# Antibody Fv variants against LSm3

The target is U6 snRNA-associated Sm-like protein LSm3: QQQTTNTVEEPLDLIRLSLDERIYVKMRNDRELRGRLHAYDQHLNMILGDVEETVTTIEIDEETYEEIYKSTKRNIPMLFVRGDGVVLVAPPLRVG

The starting Fv, with heavy and light chains each numbered sequentially: VH: EVQLVESGGGLVQPGGSLRLSCAASGFTSKFGAMNWVRQAPGKGLEWVGQIRLSLGIITTHYAESVKGRFTISRDDSKNSLYLQMNSLKTEDTAVYYCARESTEREVDGFYWGQGTTVTVSS VL: DIVMTQTPLSLSVTPGQPASISCKSSQSVVDFFGFTFLNWVLQKPGQSPQRLIYEVSRRDSGVPDRFSGSGSGTDFTLKISRVEAEDVGVYYCMQDYEPITFGQGTKLEIK

Predicted complex (target, then binder):
Amino acid sequence: QQQTTNTVEEPLDLIRLSLDERIYVKMRNDRELRGRLHAYDQHLNMILGDVEETVTTIEIDEETYEEIYKSTKRNIPMLFVRGDGVVLVAPPLRVG
Amino acid sequence: EVQLVESGGGLVQPGGSLRLSCAASGFTSKFGAMNWVRQAPGKGLEWVGQIRLSLGIITTHYAESVKGRFTISRDDSKNSLYLQMNSLKTEDTAVYYCARESTEREVDGFYWGQGTTVTVSS
Amino acid sequence: DIVMTQTPLSLSVTPGQPASISCKSSQSVVDFFGFTFLNWVLQKPGQSPQRLIYEVSRRDSGVPDRFSGSGSGTDFTLKISRVEAEDVGVYYCMQDYEPITFGQGTKLEIK
Repeated sequence: QQQTTNTVEEPLDLIRLSLDERIYVKMRNDRELRGRLHAYDQHLNMILGDVEETVTTIEIDEETYEEIYKSTKRNIPMLFVRGDGVVLVAPPLRVG
Repeated sequence: EVQLVESGGGLVQPGGSLRLSCAASGFTSKFGAMNWVRQAPGKGLEWVGQIRLSLGIITTHYAESVKGRFTISRDDSKNSLYLQMNSLKTEDTAVYYCARESTEREVDGFYWGQGTTVTVSS
Repeated sequence: DIVMTQTPLSLSVTPGQPASISCKSSQSVVDFFGFTFLNWVLQKPGQSPQRLIYEVSRRDSGVPDRFSGSGSGTDFTLKISRVEAEDVGVYYCMQDYEPITFGQGTKLEIK
């Protein structure tokens, strides 16, 4: 079996192989990002393009006292992400 | 500047074989999926199969109608995709396209070649 | 295989008027992380196919903003806000969550 530079041998290889792909990034403060990975460094500082940011908040229905989860989405053309705020990075999952 | 060029189509008898090629240029990344899609005369698009390089793993998938008869391969040194077609049937008559997605910033898109025609008849 | 079903299969539209095409998938095309693998492809007469929309609503480069996509889960729609003569052709929805499958196609004509 032939090894190539396209294999995952170290944790950062997953990120390197995701370069120029749309990725999912979960941030610490209930903020999720879906964008194209333009650049990264060893600390997971990242530059993302064409980002869809989703922020989820909880509101209380004043009549029923039930929790209501609301999501607000916005598009950001280019975004710098500090690595220390990153919880999870994942490429899209495809079964086929 | 970005190009996918299919070749190798022609007239072949049922039971015969053909090998199609797709030469790619203008891409710098070798990751992702490369596909064969065909279109019979007057019909819609039908996916034939794909070869995907993801996380260091190469996988292939085929439509049920061609499984066991067609084989997709790639040659990264020539930036080329191949479709080996064996045991050809008249229903394989179609224009065959190669198709590839690129997420590279300057060439972001889903690209199609111009197609190569395969005719299977007696 | 995920079956993609389009309606209508044929559409005749007066220039400047809107058009809408529906696509239903036989199962979800959304992954665990929320990426939706639903695309729209146009084949103009005598030409190779071209992708217009990916991830439900994201336009490819060079695609006019009169094209918009929407939907979620299994139900998706392509809208053209003002049809122009250059928009004639066959429109396919396409999923690439599993091995690619196409809808039957919707032929758009100018009347």

All structures and binding effects described here come from computation, not measurement.

## 1. Heavy Asp108Leu

Introducing heavy Asp108Leu raises the binder's predicted affinity, and the substitution is carried forward. In CDR-H3, the aspartate forms a salt bridge with target Arg36, while leucine rests against the same arginine. Nonpolar contact may serve better here than a charge pair, which is costly to strip of water.

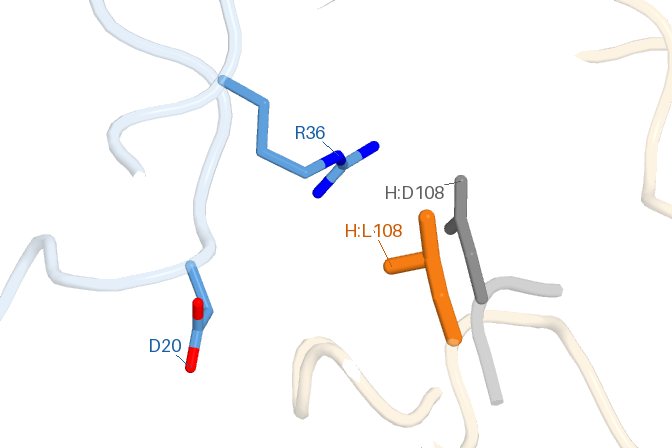
Heavy Asp108Leu beside target Asp20 and Arg36, with the old side chain in gray, the new one in orange and target residues in blue. Throughout, dashed lines are the polar contacts of just the one model drawn; a bond that most other predictions lack is treated as absent in the text.

## 2. Light Phe37Gln

Applied to the best design so far, light Phe37Gln is predicted to be highly detrimental to binding. This CDR-L1 ring lies against target loop residues Pro92, Leu93 and Arg94. The glutamine variant cannot be placed reliably on the target, so its contacts are unknown, but a flexible amide is probably a poor replacement for a broad hydrophobic face.

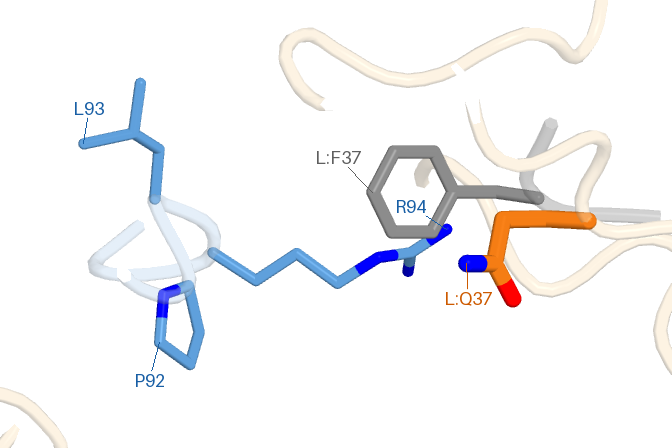
Light Phe37Gln with target Pro92, Leu93 and Arg94.

## 3. Light Phe33Val

Were the binder to take on light Phe33Val, the expected result would be weaker binding. The CDR-L1 phenylalanine spans target Tyr24, Ala90 and Leu93. Valine retains Tyr24 and the hydrogen bond from its own backbone to target Arg34, but falls short of Ala90 and Leu93. That lost reach apparently outweighs a new hydrogen bond between heavy Arg105 and target His38.

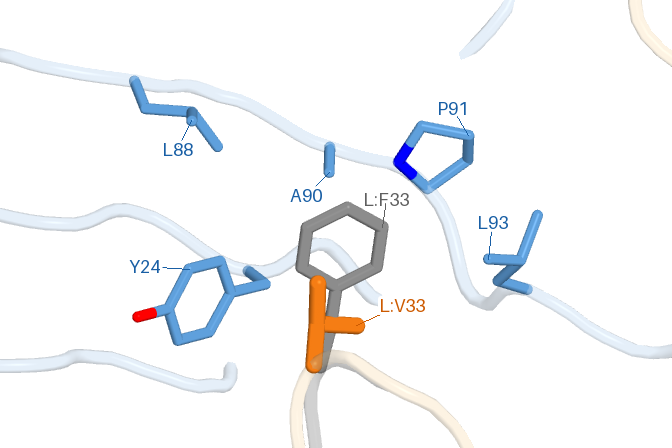
Light Phe33Val with target Tyr24, Ala90 and Leu93.

## 4. Heavy Leu55Phe + Gly56Gln

Introducing heavy Leu55Phe + Gly56Gln lowers the computed affinity. In CDR-H2, Leu55 contacts target Val8 and Leu14, and Gly56 shares a backbone hydrogen bond with target Asn6. The variant's placement is too uncertain to assign new contacts. Added bulk may be responsible, but neither substitution can be blamed individually.

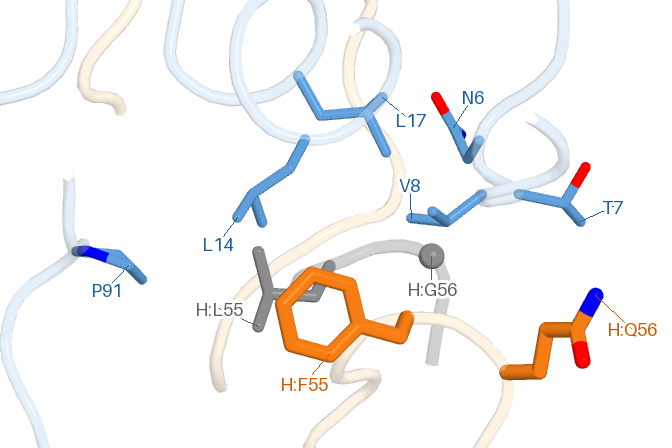
Heavy Leu55Phe + Gly56Gln with target Asn6, Val8 and Leu14.

## 5. Heavy Gly56Leu

Applied to the best design so far, heavy Gly56Leu is predicted to be detrimental to binding. The backbone hydrogen bond with target Asn6 gives way to a leucine contact with target Thr7, while heavy Phe31 settles against Asn6. In this setting, the new contacts seem not to repay the lost bond.

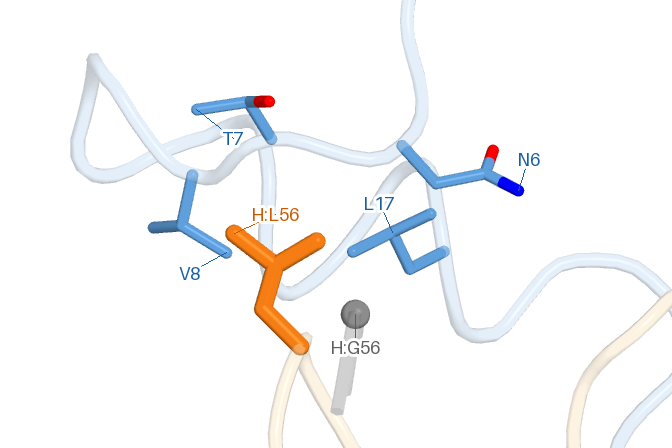
Heavy Gly56Leu with target Asn6, Thr7, Val8 and Leu17.

## 6. Light Gly34Val

With light Gly34Val, the binder would be expected to lose some affinity. Glycine and valine alike only graze target Arg34, but nearby light Phe37 loses its contact with target Leu93. Glycine may allow CDR-L1 a backbone shape that residues with side chains adopt less easily.

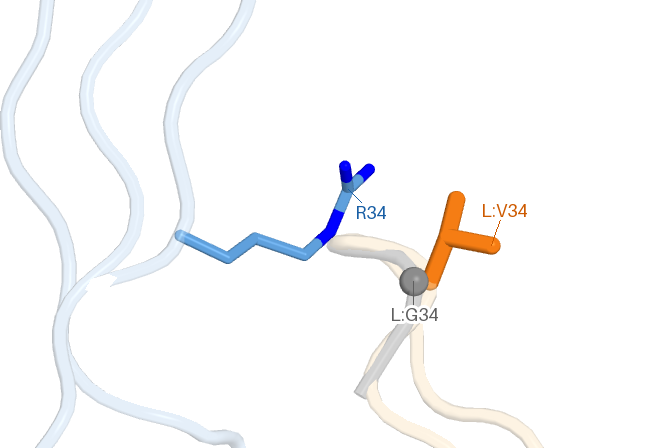
Light Gly34Val beside target Arg34.

## 7. Light Glu98Gly

Introducing light Glu98Gly greatly raises the predicted affinity, and this variant becomes the best design so far. The CDR-L3 glutamate sits against target Val95, which glycine scarcely reaches. Elsewhere, heavy Arg105 gains a hydrogen bond to target His38. Removing a charge from beside a hydrophobic residue may help, though the contacts do not explain so large a gain.

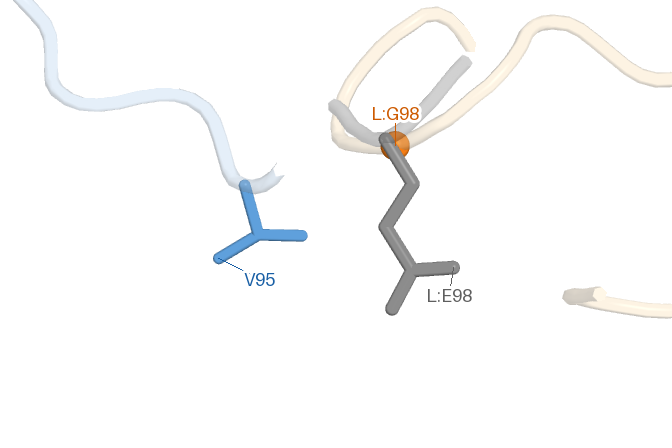
Light Glu98Gly beside target Val95.

## 8. Light Phe33Tyr

Applied to this binder, light Phe33Tyr is predicted to be neutral for binding, and it is not adopted. Tyrosine preserves the contacts with target Tyr24, Ala90 and Leu93, and its backbone still bonds to target Arg34. Set beside the valine variant, this suggests that the ring's reach matters and a hydroxyl adds little.

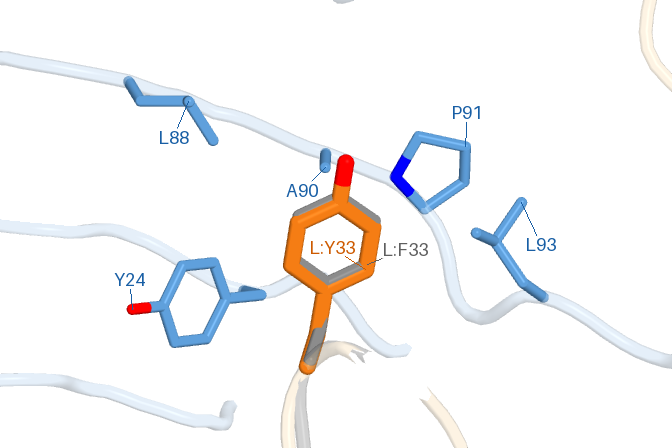
Light Phe33Tyr with target Tyr24, Ala90 and Leu93.

## 9. Heavy Phe31Lys + light Phe32Ile

Were the binder to take on heavy Phe31Lys + light Phe32Ile, the predicted result would be improved binding, and both are carried forward. Heavy Phe31, in CDR-H1, has no consistent partner at this stage. Lysine lies along target Glu21, forms a salt bridge with it and hydrogen-bonds to the backbone of target Leu17 and Leu19, a natural setting for an amine.

In CDR-L1, isoleucine turns a marginal contact with target Leu93 into a closer one. Heavy Arg105 loses its hydrogen bond to target His38. Either substitution, or both, could account for the gain.

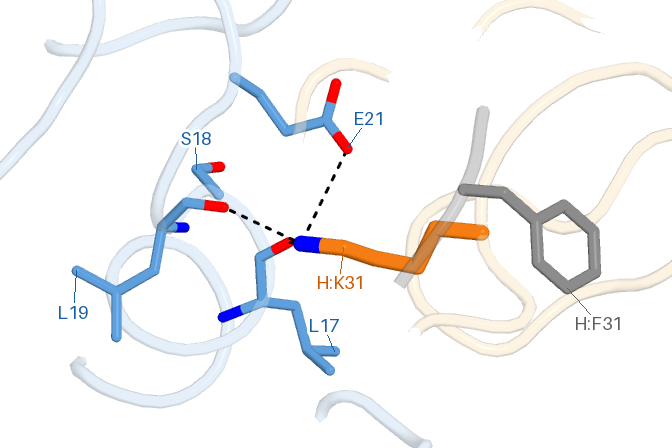
Heavy Phe31Lys with target Leu17, Ser18, Leu19 and Glu21.

## 10. Light Phe35Tyr + Phe37Ile

Introducing light Phe35Tyr + Phe37Ile sharply lowers the modelled affinity. In CDR-L1, Phe35 nestles among target Arg22, Ile23, Tyr24, Arg34 and Pro92, while light Phe37 covers target Pro92 and Arg94. No dependable bound structure emerges for the variant. The hydroxyl might crowd a snug site, but losing the ring at light position 37 could be enough by itself.

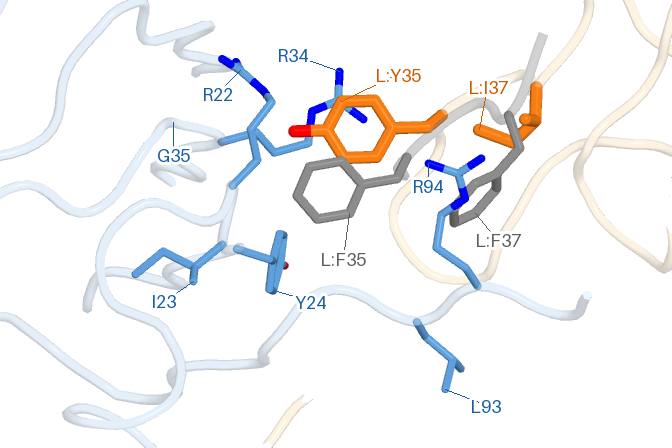
Light Phe35Tyr + Phe37Ile with target Arg22, Ile23, Tyr24, Arg34 and Arg94.

## 11. Heavy Arg105Lys + light Tyr97Leu

Applied together, heavy Arg105Lys + light Tyr97Leu are predicted to be detrimental to binding. The CDR-H3 arginine forms a salt bridge with target Asp20 and leans on target His38, whereas lysine holds neither despite its matching charge.

In CDR-L3, leucine keeps the backbone hydrogen bond with target Val95 but gives up the tyrosine's packing against target Arg94 and Val95. Light Asp31 also stops resting against target Leu93. The cost cannot be divided between the substitutions.

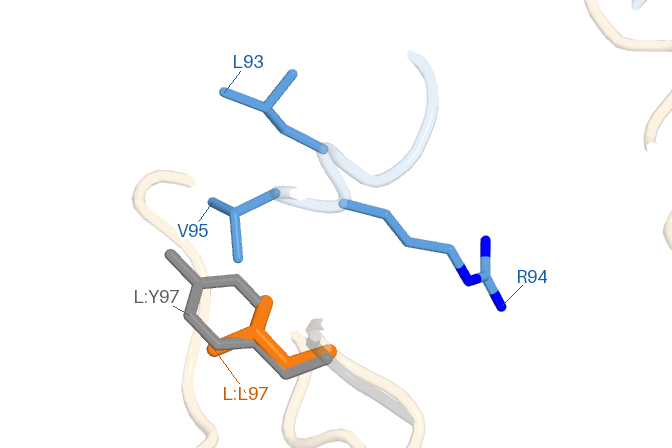
Light Tyr97Leu with target Leu93, Arg94 and Val95.

## 12. Light Phe37Val + Arg58Lys

Were the binder to take on light Phe37Val + Arg58Lys, the expected result would be a large loss of binding. Valine loses target Pro92 and only brushes target Arg94. In CDR-L2, lysine keeps a positive charge near target Arg22 without the packing that arginine provides.

Heavy Thr103 also parts from target Glu21, and light Phe33 from target Leu93, although heavy Arg105 regains its bond to target His38. The missing ring is a plausible cause, but the lysine may contribute.

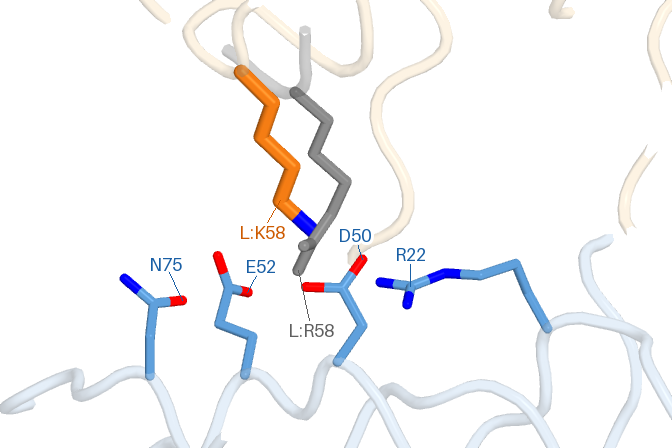
Light Arg58Lys with target Arg22, Asp50, Glu52 and Asn75.

## 13. Light Asp96Trp

Introducing light Asp96Trp lowers the predicted affinity by a wide margin. This CDR-L3 aspartate holds target Arg94 through a salt bridge and a hydrogen bond from its own backbone. With tryptophan, the binding geometry is uncertain. Replacing the arginine's small acidic partner with a bulky neutral ring probably spoils both charge pairing and fit.

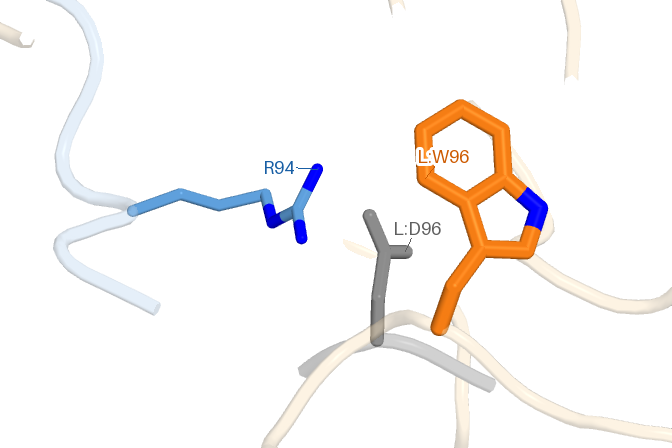
Light Asp96Trp beside target Arg94.

## 14. Heavy Gly56Leu

Applied to the best design so far, which has changed since variant 5, heavy Gly56Leu is predicted to be neutral, and glycine stays. The backbone hydrogen bond with target Asn6 is again lost, but leucine now lies against target Asn6, Thr7 and Leu17. This broader packing may offset the loss, suggesting that the substitution's effect depends on the rest of the binder.

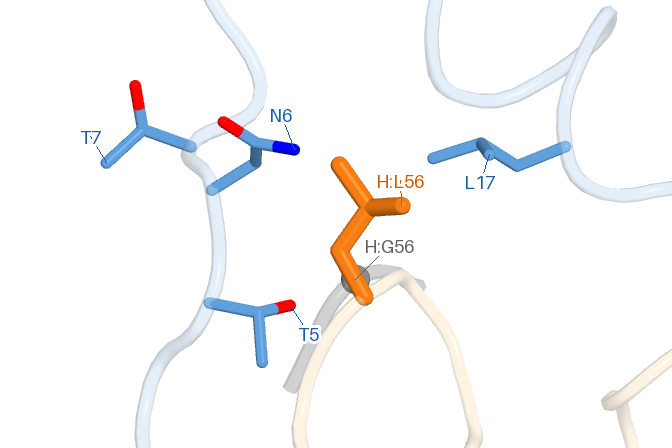
Heavy Gly56Leu with target Thr5, Asn6, Thr7 and Leu17.

## 15. Light Gly34Glu

With light Gly34Glu, the binder would be expected to bind more weakly. Glutamate forms a salt bridge with target Arg34, which glycine hardly contacts. However, heavy Thr103 loses its hydrogen bond to target Glu21, and light Phe33 loses target Leu93. As with valine, a side chain here seems to disturb neighbouring contacts, and the new charge pair does not compensate.

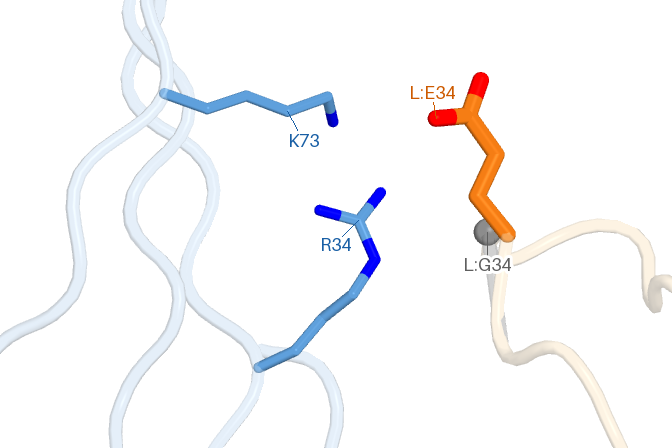
Light Gly34Glu with target Arg34 and Lys73.

## 16. Light Pro99His

Introducing light Pro99His keeps the computed affinity about the same, and it is not adopted. The CDR-L3 proline makes only glancing contact with target Val95 and Gly96, and histidine just skims Gly96. The position appears to offer little direct grip on the target.

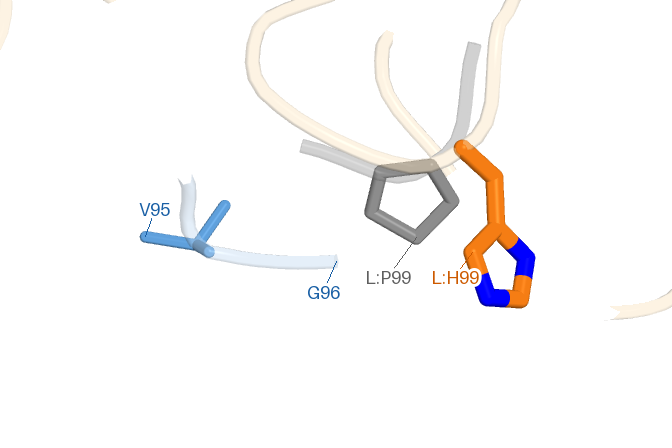
Light Pro99His with target Val95 and Gly96.

## 17. Light Phe37Thr + Pro99Leu

Applied to this binder, light Phe37Thr + Pro99Leu is predicted to be severely detrimental to binding. Neither new residue keeps a stable target contact, so the ring's hold on target Pro92 and Arg94 is gone. Light Tyr97 also loses target Arg94, and heavy Thr103 loses target Glu21. Earlier variants point to light position 37 as the likelier cause, though the leucine is not tested alone.

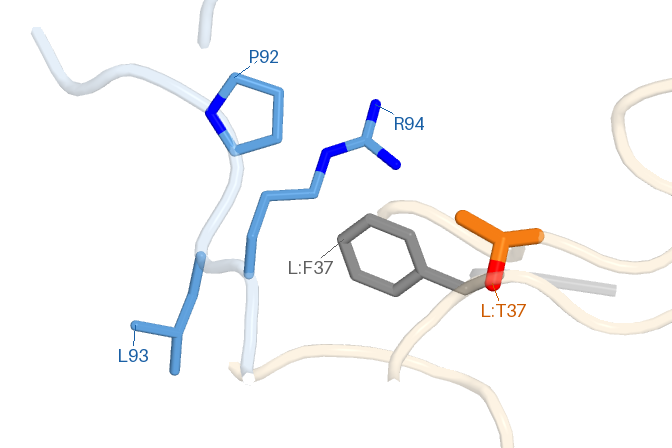
Light Phe37Thr with target Pro92, Leu93 and Arg94.

## The best design and what LSm3 wants from a binder

The best design overall is variant 9, which carries heavy Phe31Lys + Asp108Leu and light Phe32Ile + Glu98Gly. It is predicted to bind far better than the starting design, and its interface is modelled with confidence.

Its sequence: VH: EVQLVESGGGLVQPGGSLRLSCAASGFTSKKGAMNWVRQAPGKGLEWVGQIRLSLGIITTHYAESVKGRFTISRDDSKNSLYLQMNSLKTEDTAVYYCARESTEREVLGFYWGQGTTVTVSS VL: DIVMTQTPLSLSVTPGQPASISCKSSQSVVDIFGFTFLNWVLQKPGQSPQRLIYEVSRRDSGVPDRFSGSGSGTDFTLKISRVEAEDVGVYYCMQDYGPITFGQGTKLEIK

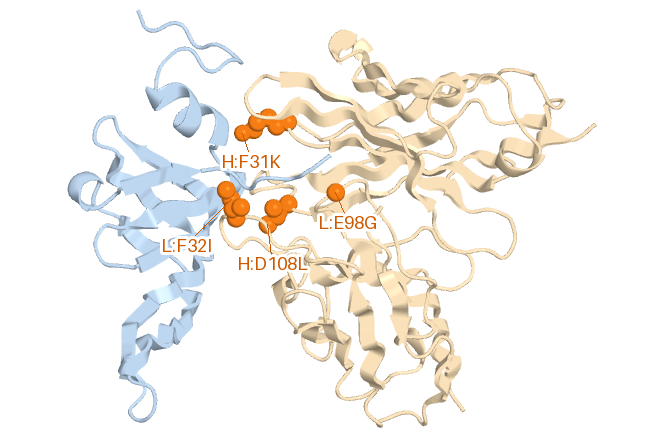
The whole final complex, with the target in pale blue, the binder in pale orange and side chains that differ from the start as orange spheres.

The predictions favor an aromatic CDR-L1 laid across the target's Arg22–Tyr24 strand and its Ala90–Arg94 stretch. Light Phe37 has the strongest support, since every variant replacing it fares far worse. Light position 33 accepts phenylalanine or tyrosine, and light Phe35 is extensively engaged, though never changed alone. Beside these rings, the predictions favor a small acid at light position 96 to pair with target Arg94.

In the heavy chain, they favor leucine over aspartate at position 108, against target Arg36. Heavy Lys31 near target Glu21 and light Ile32 on target Leu93 are supported only as a pair, as is keeping heavy Arg105 and light Tyr97. Glycine is preferred at light position 34, and strongly preferred to glutamate at light position 98. Nothing tried improves on heavy Gly56, while light position 99 tolerates histidine.

The predictions argue against shrinking the rings at light positions 33 and 37, adding a side chain at light position 34, or putting neutral bulk at light position 96. They also caution against valuing a salt bridge for its own sake: the acids facing target Arg34 and Arg36 both form one, yet uncharged residues fare better at those positions.